The target is a cell wall hydrolase from Lachnospiraceae.

Target sequence: MEETEAVGEMPTIAPEAPTEAHSEAQEGKDLGWTAAEEYKAARMAMAEAEGEDTEGKALVILVIYNRQHSGKFPDTVGGVISQENAFTSYHNGRYDRVKPDADCWAALDLIQIQGWDESQGALYFERTPEDEESTWHSRNLERLFIHGNHTFYTEKEAKAN

Starting minibinder sequence: NENFTPFEAAMVFPAQYRKEQGGHMIPYEEMRAALEEAAKTDPKLAAGADEFLEFYRENVAPQ

The two are predicted to dock like this:
């Protein structure tokens, strides 16, 4: 007689896979994205960072990832890239006109296979002003670093309350 | 979100195939063979395949 009384107490079916030694040193970074989501992020990297090197494209991809997981932005890739006032290239038609090239895919591999993440949690970026002109970003956000032609930012530290 | 055009659906195929292959750039002939096989059972993919394969050969594939 089968043990029918175990319905609500079924033991956890442990995967037989050996205990993964997921190194916290990030030998590869799992973005948790479907192929469709990777395509959208790669396309946005083309739209926003066509003239940047592979790392510059990877940084745009990481900004999308960081926003998705921040709790302060939409929680899907599609939501992040289409958010009002977020990515000019989505709303002015450029995103719809570009196609991700080899370098955009290499940027995804840099992150997912090699574990490259130098974004420092960046949530924003802009083309670096040519003459140090004050911008909404520079006035309202905390600057993290410059890469190529972009300056990257995060939100200012919230005051304790 | 599944409202891809045929070309966009074809662009998603190489993303999935690359994930299965460990993320390296796939040579054109390998990508073409894989896509043509998948298109036998996916009419939307089939409709976008020619435009995608031309783009892939010229702009994505190694050499």
């Amino acid at each position: 007689m089968e043990e029918t009384e175990a319905v609500g107490e079924m033991p956890t079916i442990a995967p037989e896979a050996p205990t993964e030694a997921h190194s916290e040193a990030q030998e590869g970074k799992d973005l948790g994205w479907t192929a469709a989501e990777e395509y959208k992020a790669a396309r946005m990297a083309m739209a926003e960072a066509e003239g940047e090197d592979t790392e510059g494209k990877a940084l745009v991809i990481l900004v999308i990832y960081n926003r998705q997981h921040s709790g302060k932005f939409p929680d899907t890739v599609g939501g992040v890239i289409s958010q009002e006032n977020a990515f000019t290239s989505y709303h002015n038609g450029r995103y719809d006109r570009v196609k991700p090239d080899a370098d955009c895919w290499a940027a995804l591999d840099l992150i997912q296979i090699q574990g490259w993440d130098e974004s420092q949690g960046a949530l924003y970026f802009e083309r670096t002003p040519e003459d140090e002109e004050s911008t909404w970003h520079s006035r309202n956000l905390e600057r993290l670093f410059i890469h190529g032609n972009h300056t990257f930012y995060t939100e200012k530290e919230a005051k304790a309350n | 979100n599944e409202n891809f055009t045929p070309f966009e659906a074809a662009m998603v195929f190489p993303a999935q195939y690359r994930k299965e292959q460990g993320g390296h750039m796939i040579p054109y002939e390998e990508m073409r063979a894989a896509l043509e096989e998948a298109a036998k059972t996916d009419p939307k993919l089939a409709a976008g395949a020619d435009e995608f394969l031309e783009f892939y050969r010229e702009n994505v594939a190694p050499q």

All structures and binding effects described here come from computation, not from measurement.

What does the replacement E51D do in helix 3 of the binder, where Glu51 has no steady contact with the target? It is predicted to weaken binding greatly, so the starting sequence remains the working design. The variant has no reliably modelled pose, and the contacts do not explain why.

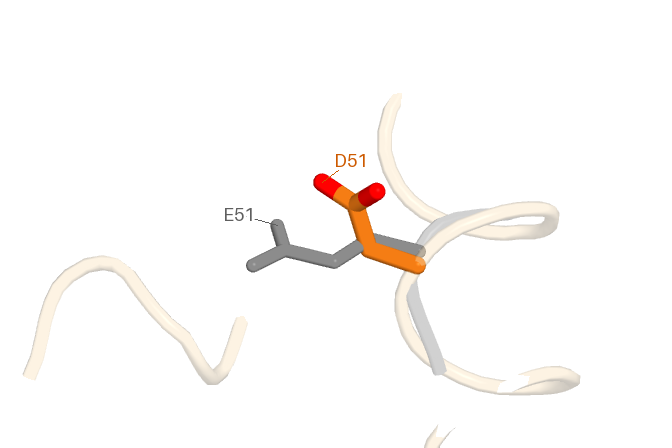
E51D on the earlier design's pose, with the old side chain gray and the new one orange; target residues, blue in the close-ups, are too distant to appear here. Here and below, any dashes link polar atoms that lie close in one sampled model; the text follows the consensus of the predictions, so the two can differ.

How does the binder fare with P14F and F55Y, given that Pro14 in helix 1 has no lasting contact and Phe55 in helix 3 rests on the target's Lys99 and Pro100? The predicted effect is strongly positive, and both enter the working design. Phe14 packs on the target's Trp105, while Tyr55 stays on Lys99 and hydrogen-bonds to Trp105 and the Pro100 backbone. The added ring and hydroxyl probably outweigh some packing lost elsewhere, though this round cannot divide the credit.

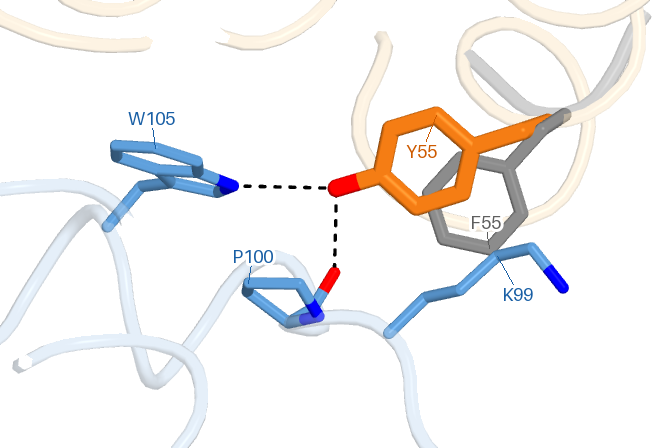
F55Y with target Lys99, Pro100 and Trp105, the old binder laid onto the new pose.

What comes of H24P, at a binder loop residue that only grazes the target's Asp109? Predicted binding is essentially unchanged, and His24 stays. Proline is just as peripheral.

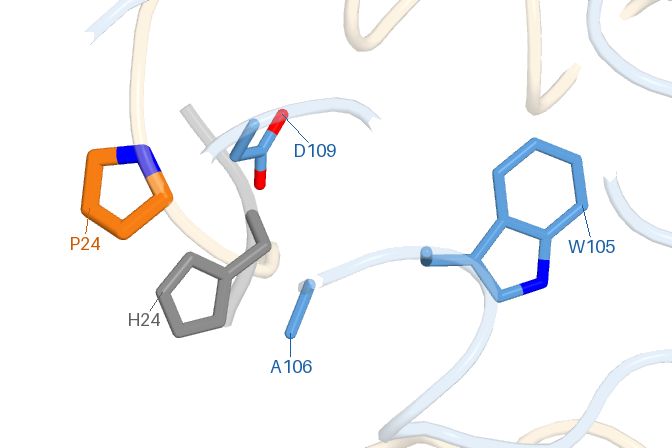
H24P with target Trp105, Ala106 and Asp109.

How does F14L affect a design whose Phe14 lies against the target's Trp105? The two are about level by the score, so Phe14 remains. Leucine packs on the same tryptophan, suggesting that this hydrophobic contact needs no aromatic ring.

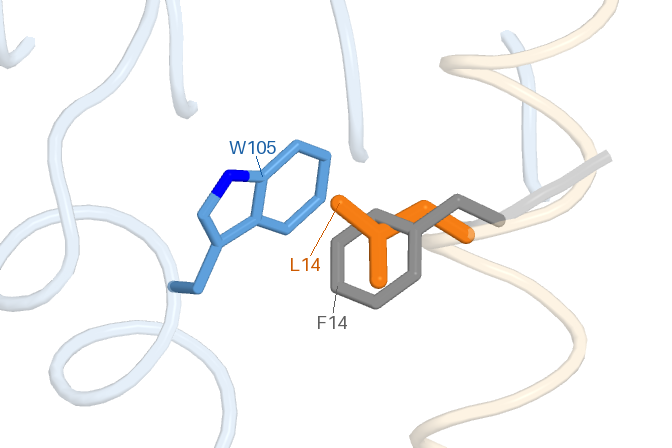
F14L with target Trp105.

In helix 1, Gln16 packs on the target's Ala35 and Glu20 has no steady partner, so what do Q16L and E20R do? The predicted effect is neutral, and neither is kept. Leu16 only brushes Ala35 and Arg20 finds no partner, so both positions seem marginal.

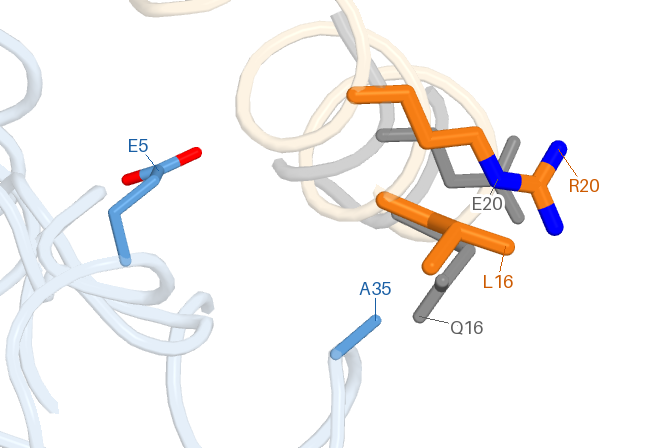
Q16L and E20R with target Glu5 and Ala35.

What happens with R18Y and K19R in helix 1? Arg18 packs on the target's Trp105 and forms a salt bridge with Asp109; Lys19 packs and pairs with Glu38 and hydrogen-bonds to the Trp33 backbone. The variant is expected to be a weaker binder and is dropped. Arg19 retains both polar links but not the packing, while Tyr18 packs on and hydrogen-bonds to Asp109, leaving Trp105. The lost charge pair may matter, but neither replacement is isolated.

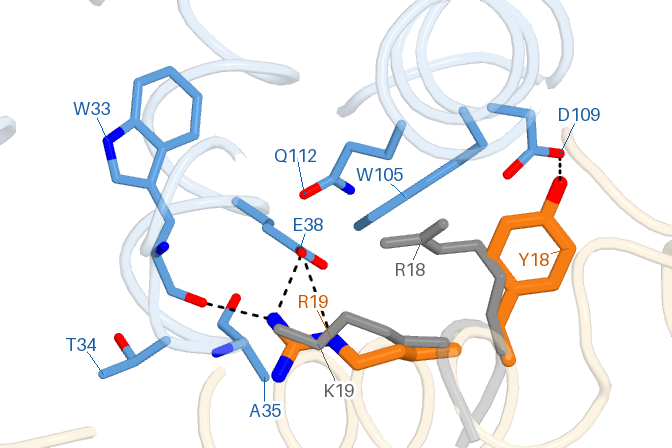
R18Y and K19R with target residues including Trp33, Glu38, Trp105 and Asp109.

The binder's loop residue Gly22 scarcely reaches the target's Ile113, so what follows from G22E? Binding is predicted to stay much the same, and glycine remains. Glutamate adds no real contact.

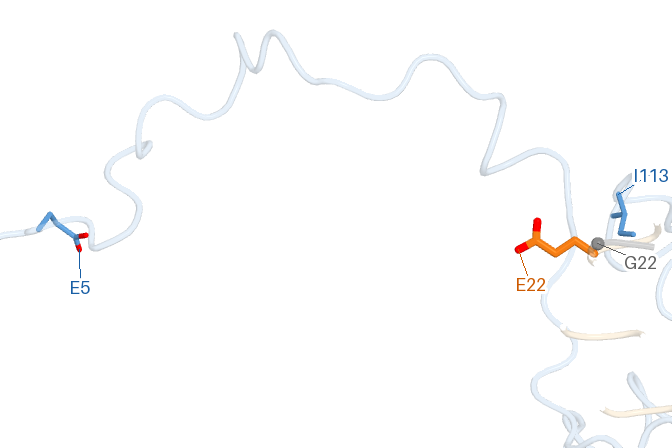
G22E with target Glu5 and Ile113.

What if F14L is combined with A15T, where Phe14 touches the target's Trp105 and Ala15 touches both Ala35 and Trp105? The pair is predicted to diminish binding sharply and is discarded. Both positions keep those contacts, and Thr15 also reaches Glu38. Since F14L alone is neutral, threonine is the likely cause: its branched side chain may crowd a space that suits alanine.

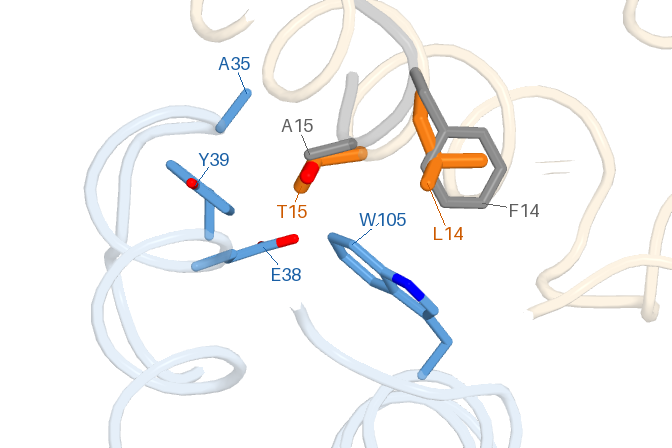
F14L and A15T with target Ala35, Glu38, Tyr39 and Trp105.

How do F7W and F14I play out in helix 1, where Phe7 rests on the target's Lys99 and Phe14 on Trp105? The predicted effect is negative, so both phenylalanines stay. Trp7 reaches Arg43 as well as Lys99, and Ile14 still meets Trp105, so these contacts offer no explanation.

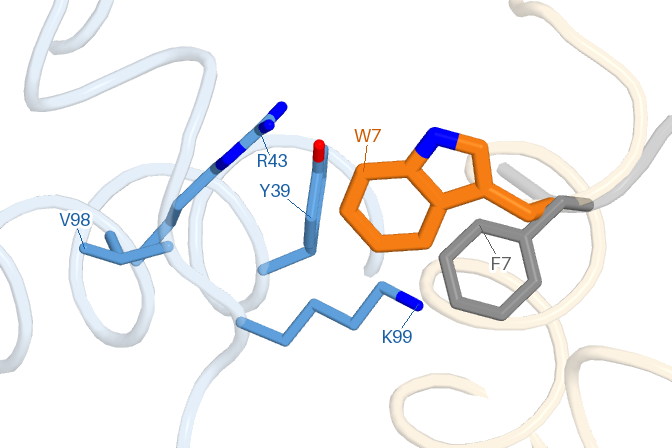
F7W with target Tyr39, Arg43, Val98 and Lys99.

What does F14I do alone, at the same position beside the target's Trp105? It is inferior by the score and is not adopted. Ile14 has no steady contact here, and the binder's Lys19 loses its hydrogen bond to the target's Trp33. Isoleucine, which unlike leucine branches next to the backbone, may fit this helical site poorly, and could account for the previous round too.

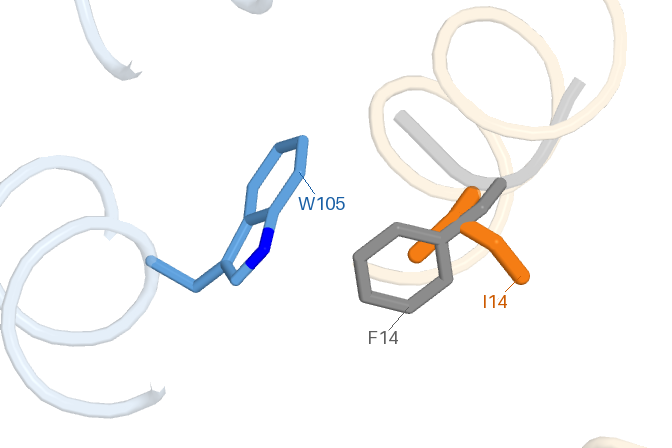
F14I with target Trp105.

What is the effect of E8L and K19I in helix 1? Glu8 forms a salt bridge with the target's Arg43, while Lys19 engages Glu38 and the Trp33 backbone. The variant is expected to be a far weaker binder, and the working design stands. Neither new residue holds a contact, probably because hydrocarbon side chains cannot replace charge pairs.

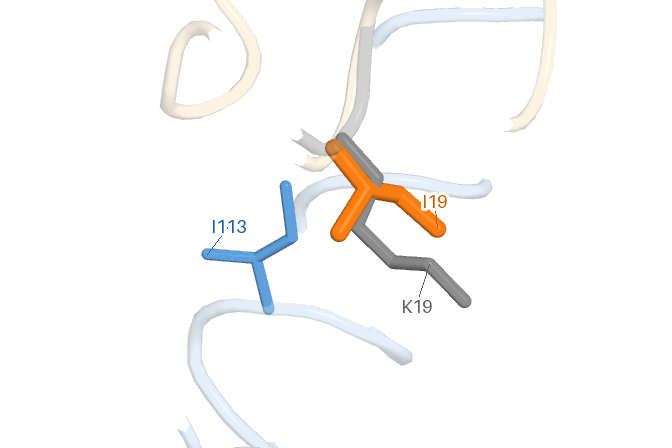
K19I with target Ile113, the old binder laid onto the new pose.

Val12 in helix 1 packs on the target's Ala35 and Ala36, so how does V12A turn out? It is predicted to weaken binding severely, and valine stays. Ala12 only skims Ala35; a lone methyl group seems too short to reach these small residues.

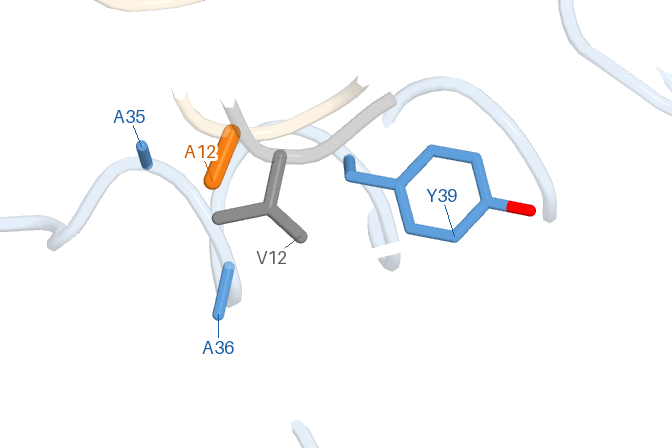
V12A with target Ala35, Ala36 and Tyr39.

What about V12E, at that contact with the target's Ala35 and Ala36, together with E20D, at a position without a partner? The predicted effect is negligible, and neither is carried forward. Glu12 packs on Ala36, and Asp20 remains unengaged. Position 12 may need reach more than a strictly hydrophobic residue.

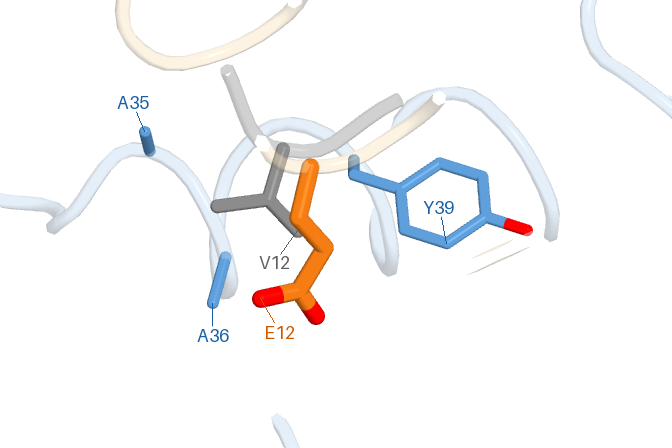
V12E with target Ala35, Ala36 and Tyr39.

Taken alone, what does E8L do where Glu8 pairs with the target's Arg43? It is predicted to diminish binding and is set aside. Leu8 packs on the target's Tyr39, which apparently cannot make up for the salt bridge, and the binder's Lys19 loses its bond to Trp33. The steeper drop when K19I is included suggests that Lys19 contributes too.

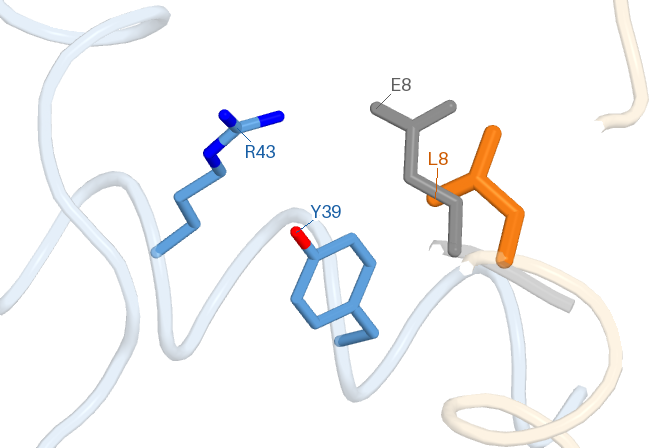
E8L with target Tyr39 and Arg43.

How does H24Y fare in the binder's loop, where His24 hardly meets the target's Asp109? It is predicted to strengthen binding and joins the working design. Tyr24 packs on the target's Ala102, Trp105 and Ala106, and makes a hydrogen bond to Asp109 involving the backbone. Its larger ring probably covers a nonpolar patch that histidine and proline leave unused.

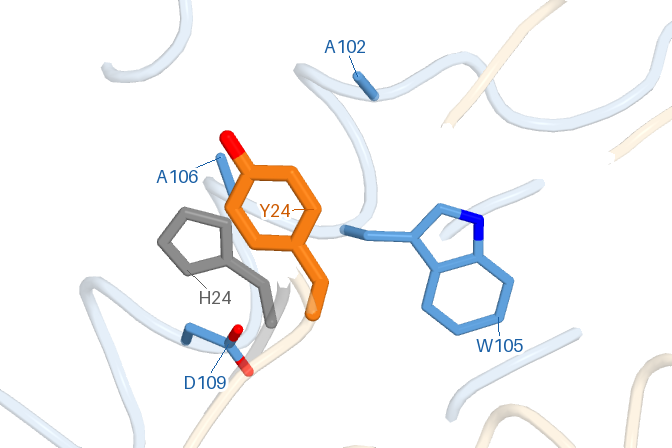
H24Y with target Ala102, Trp105, Ala106 and Asp109.

With Tyr24 in place, what does F14L do at Phe14's contact with the target's Trp105? Predicted binding holds about steady, and Phe14 is retained. Leucine again packs on Trp105, while the binder's Met11 trades contact with that tryptophan for the target's Pro100.

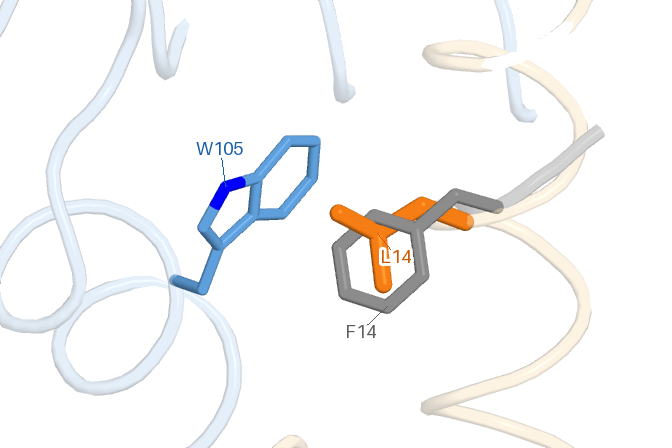
F14L with target Trp105, in the design carrying Tyr24.

What follows from F7M and R18N? Phe7 lies on the target's Lys99, and Arg18 now pairs with Glu38 and Asp109, packs on Trp105 and Leu108, and hydrogen-bonds to Gln112. The variant is inferior by the score, so neither replacement is kept. Met7 still touches Lys99, but the short, uncharged Asn18 only brushes Asp109. Losing arginine's network is the likelier cause, though it is not tested alone.

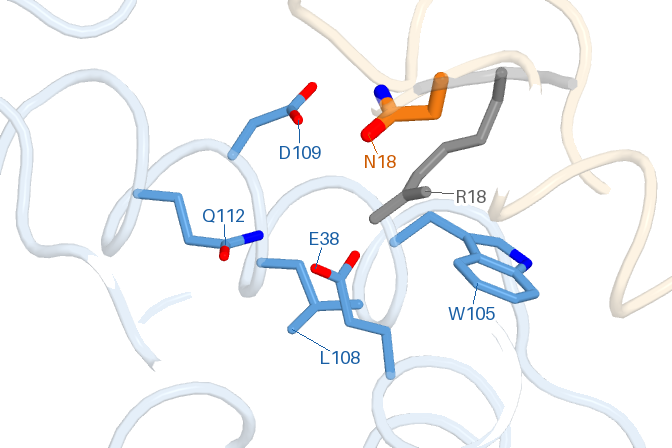
R18N with target Glu38, Trp105, Leu108, Asp109 and Gln112.

How does the binder respond to Y24R and Y55V? Tyr24 covers the target's Ala102, Trp105 and Ala106 and bonds to Asp109; Tyr55 rests on Lys99 and bonds to Pro100 and Trp105. The predicted effect is negative, and both tyrosines stay. Arg24 has no steady contact, and Val55, lacking a hydroxyl, keeps only the Lys99 packing. Either loss could be responsible.

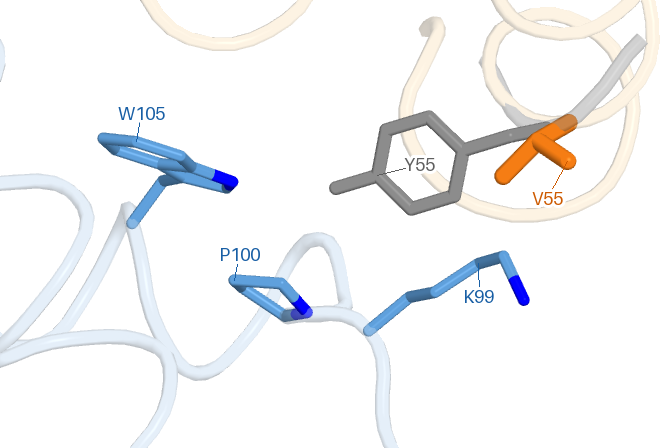
Y55V with target Lys99, Pro100 and Trp105.

The best design overall carries P14F, H24Y and F55Y. It is expected to be a much stronger binder than the start, and its interface is modelled with confidence.

Final sequence: NENFTPFEAAMVFFAQYRKEQGGYMIPYEEMRAALEEAAKTDPKLAAGADEFLEYYRENVAPQ

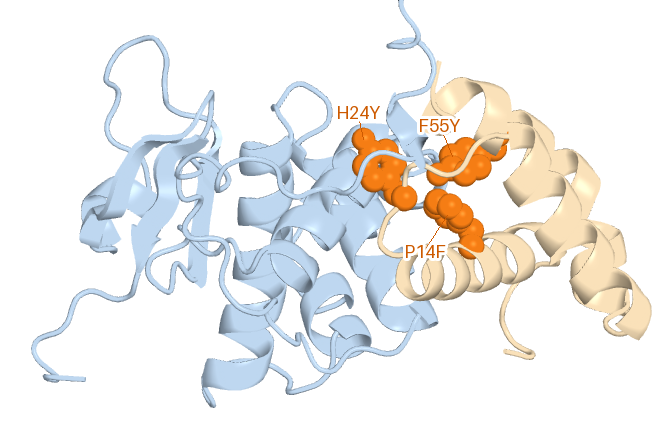
The final complex, with the target pale blue, the binder pale orange and the side chains that differ from the start as orange spheres.

For this target, the predictions favor surrounding Trp105 with binder side chains: phenylalanine or leucine at 14, a small alanine at 15, tyrosine at 24 to cover the neighboring alanines, and tyrosine at 55 to supply hydrogen bonds. They also favor complementary charges, with the binder's Glu8 facing the target's Arg43, Arg18 facing Glu38 and Asp109, and Lys19 facing Glu38. Binder position 12 appears to need enough side chain to reach the target's Ala36, as valine has.

The predictions argue against removing those charges, shrinking position 12 to alanine, or placing isoleucine at 14 and, probably, threonine at 15. The changes tried at 16, 20 and 22 make little predicted difference, but E51D warns that even a conservative replacement without target contacts can be costly in the model.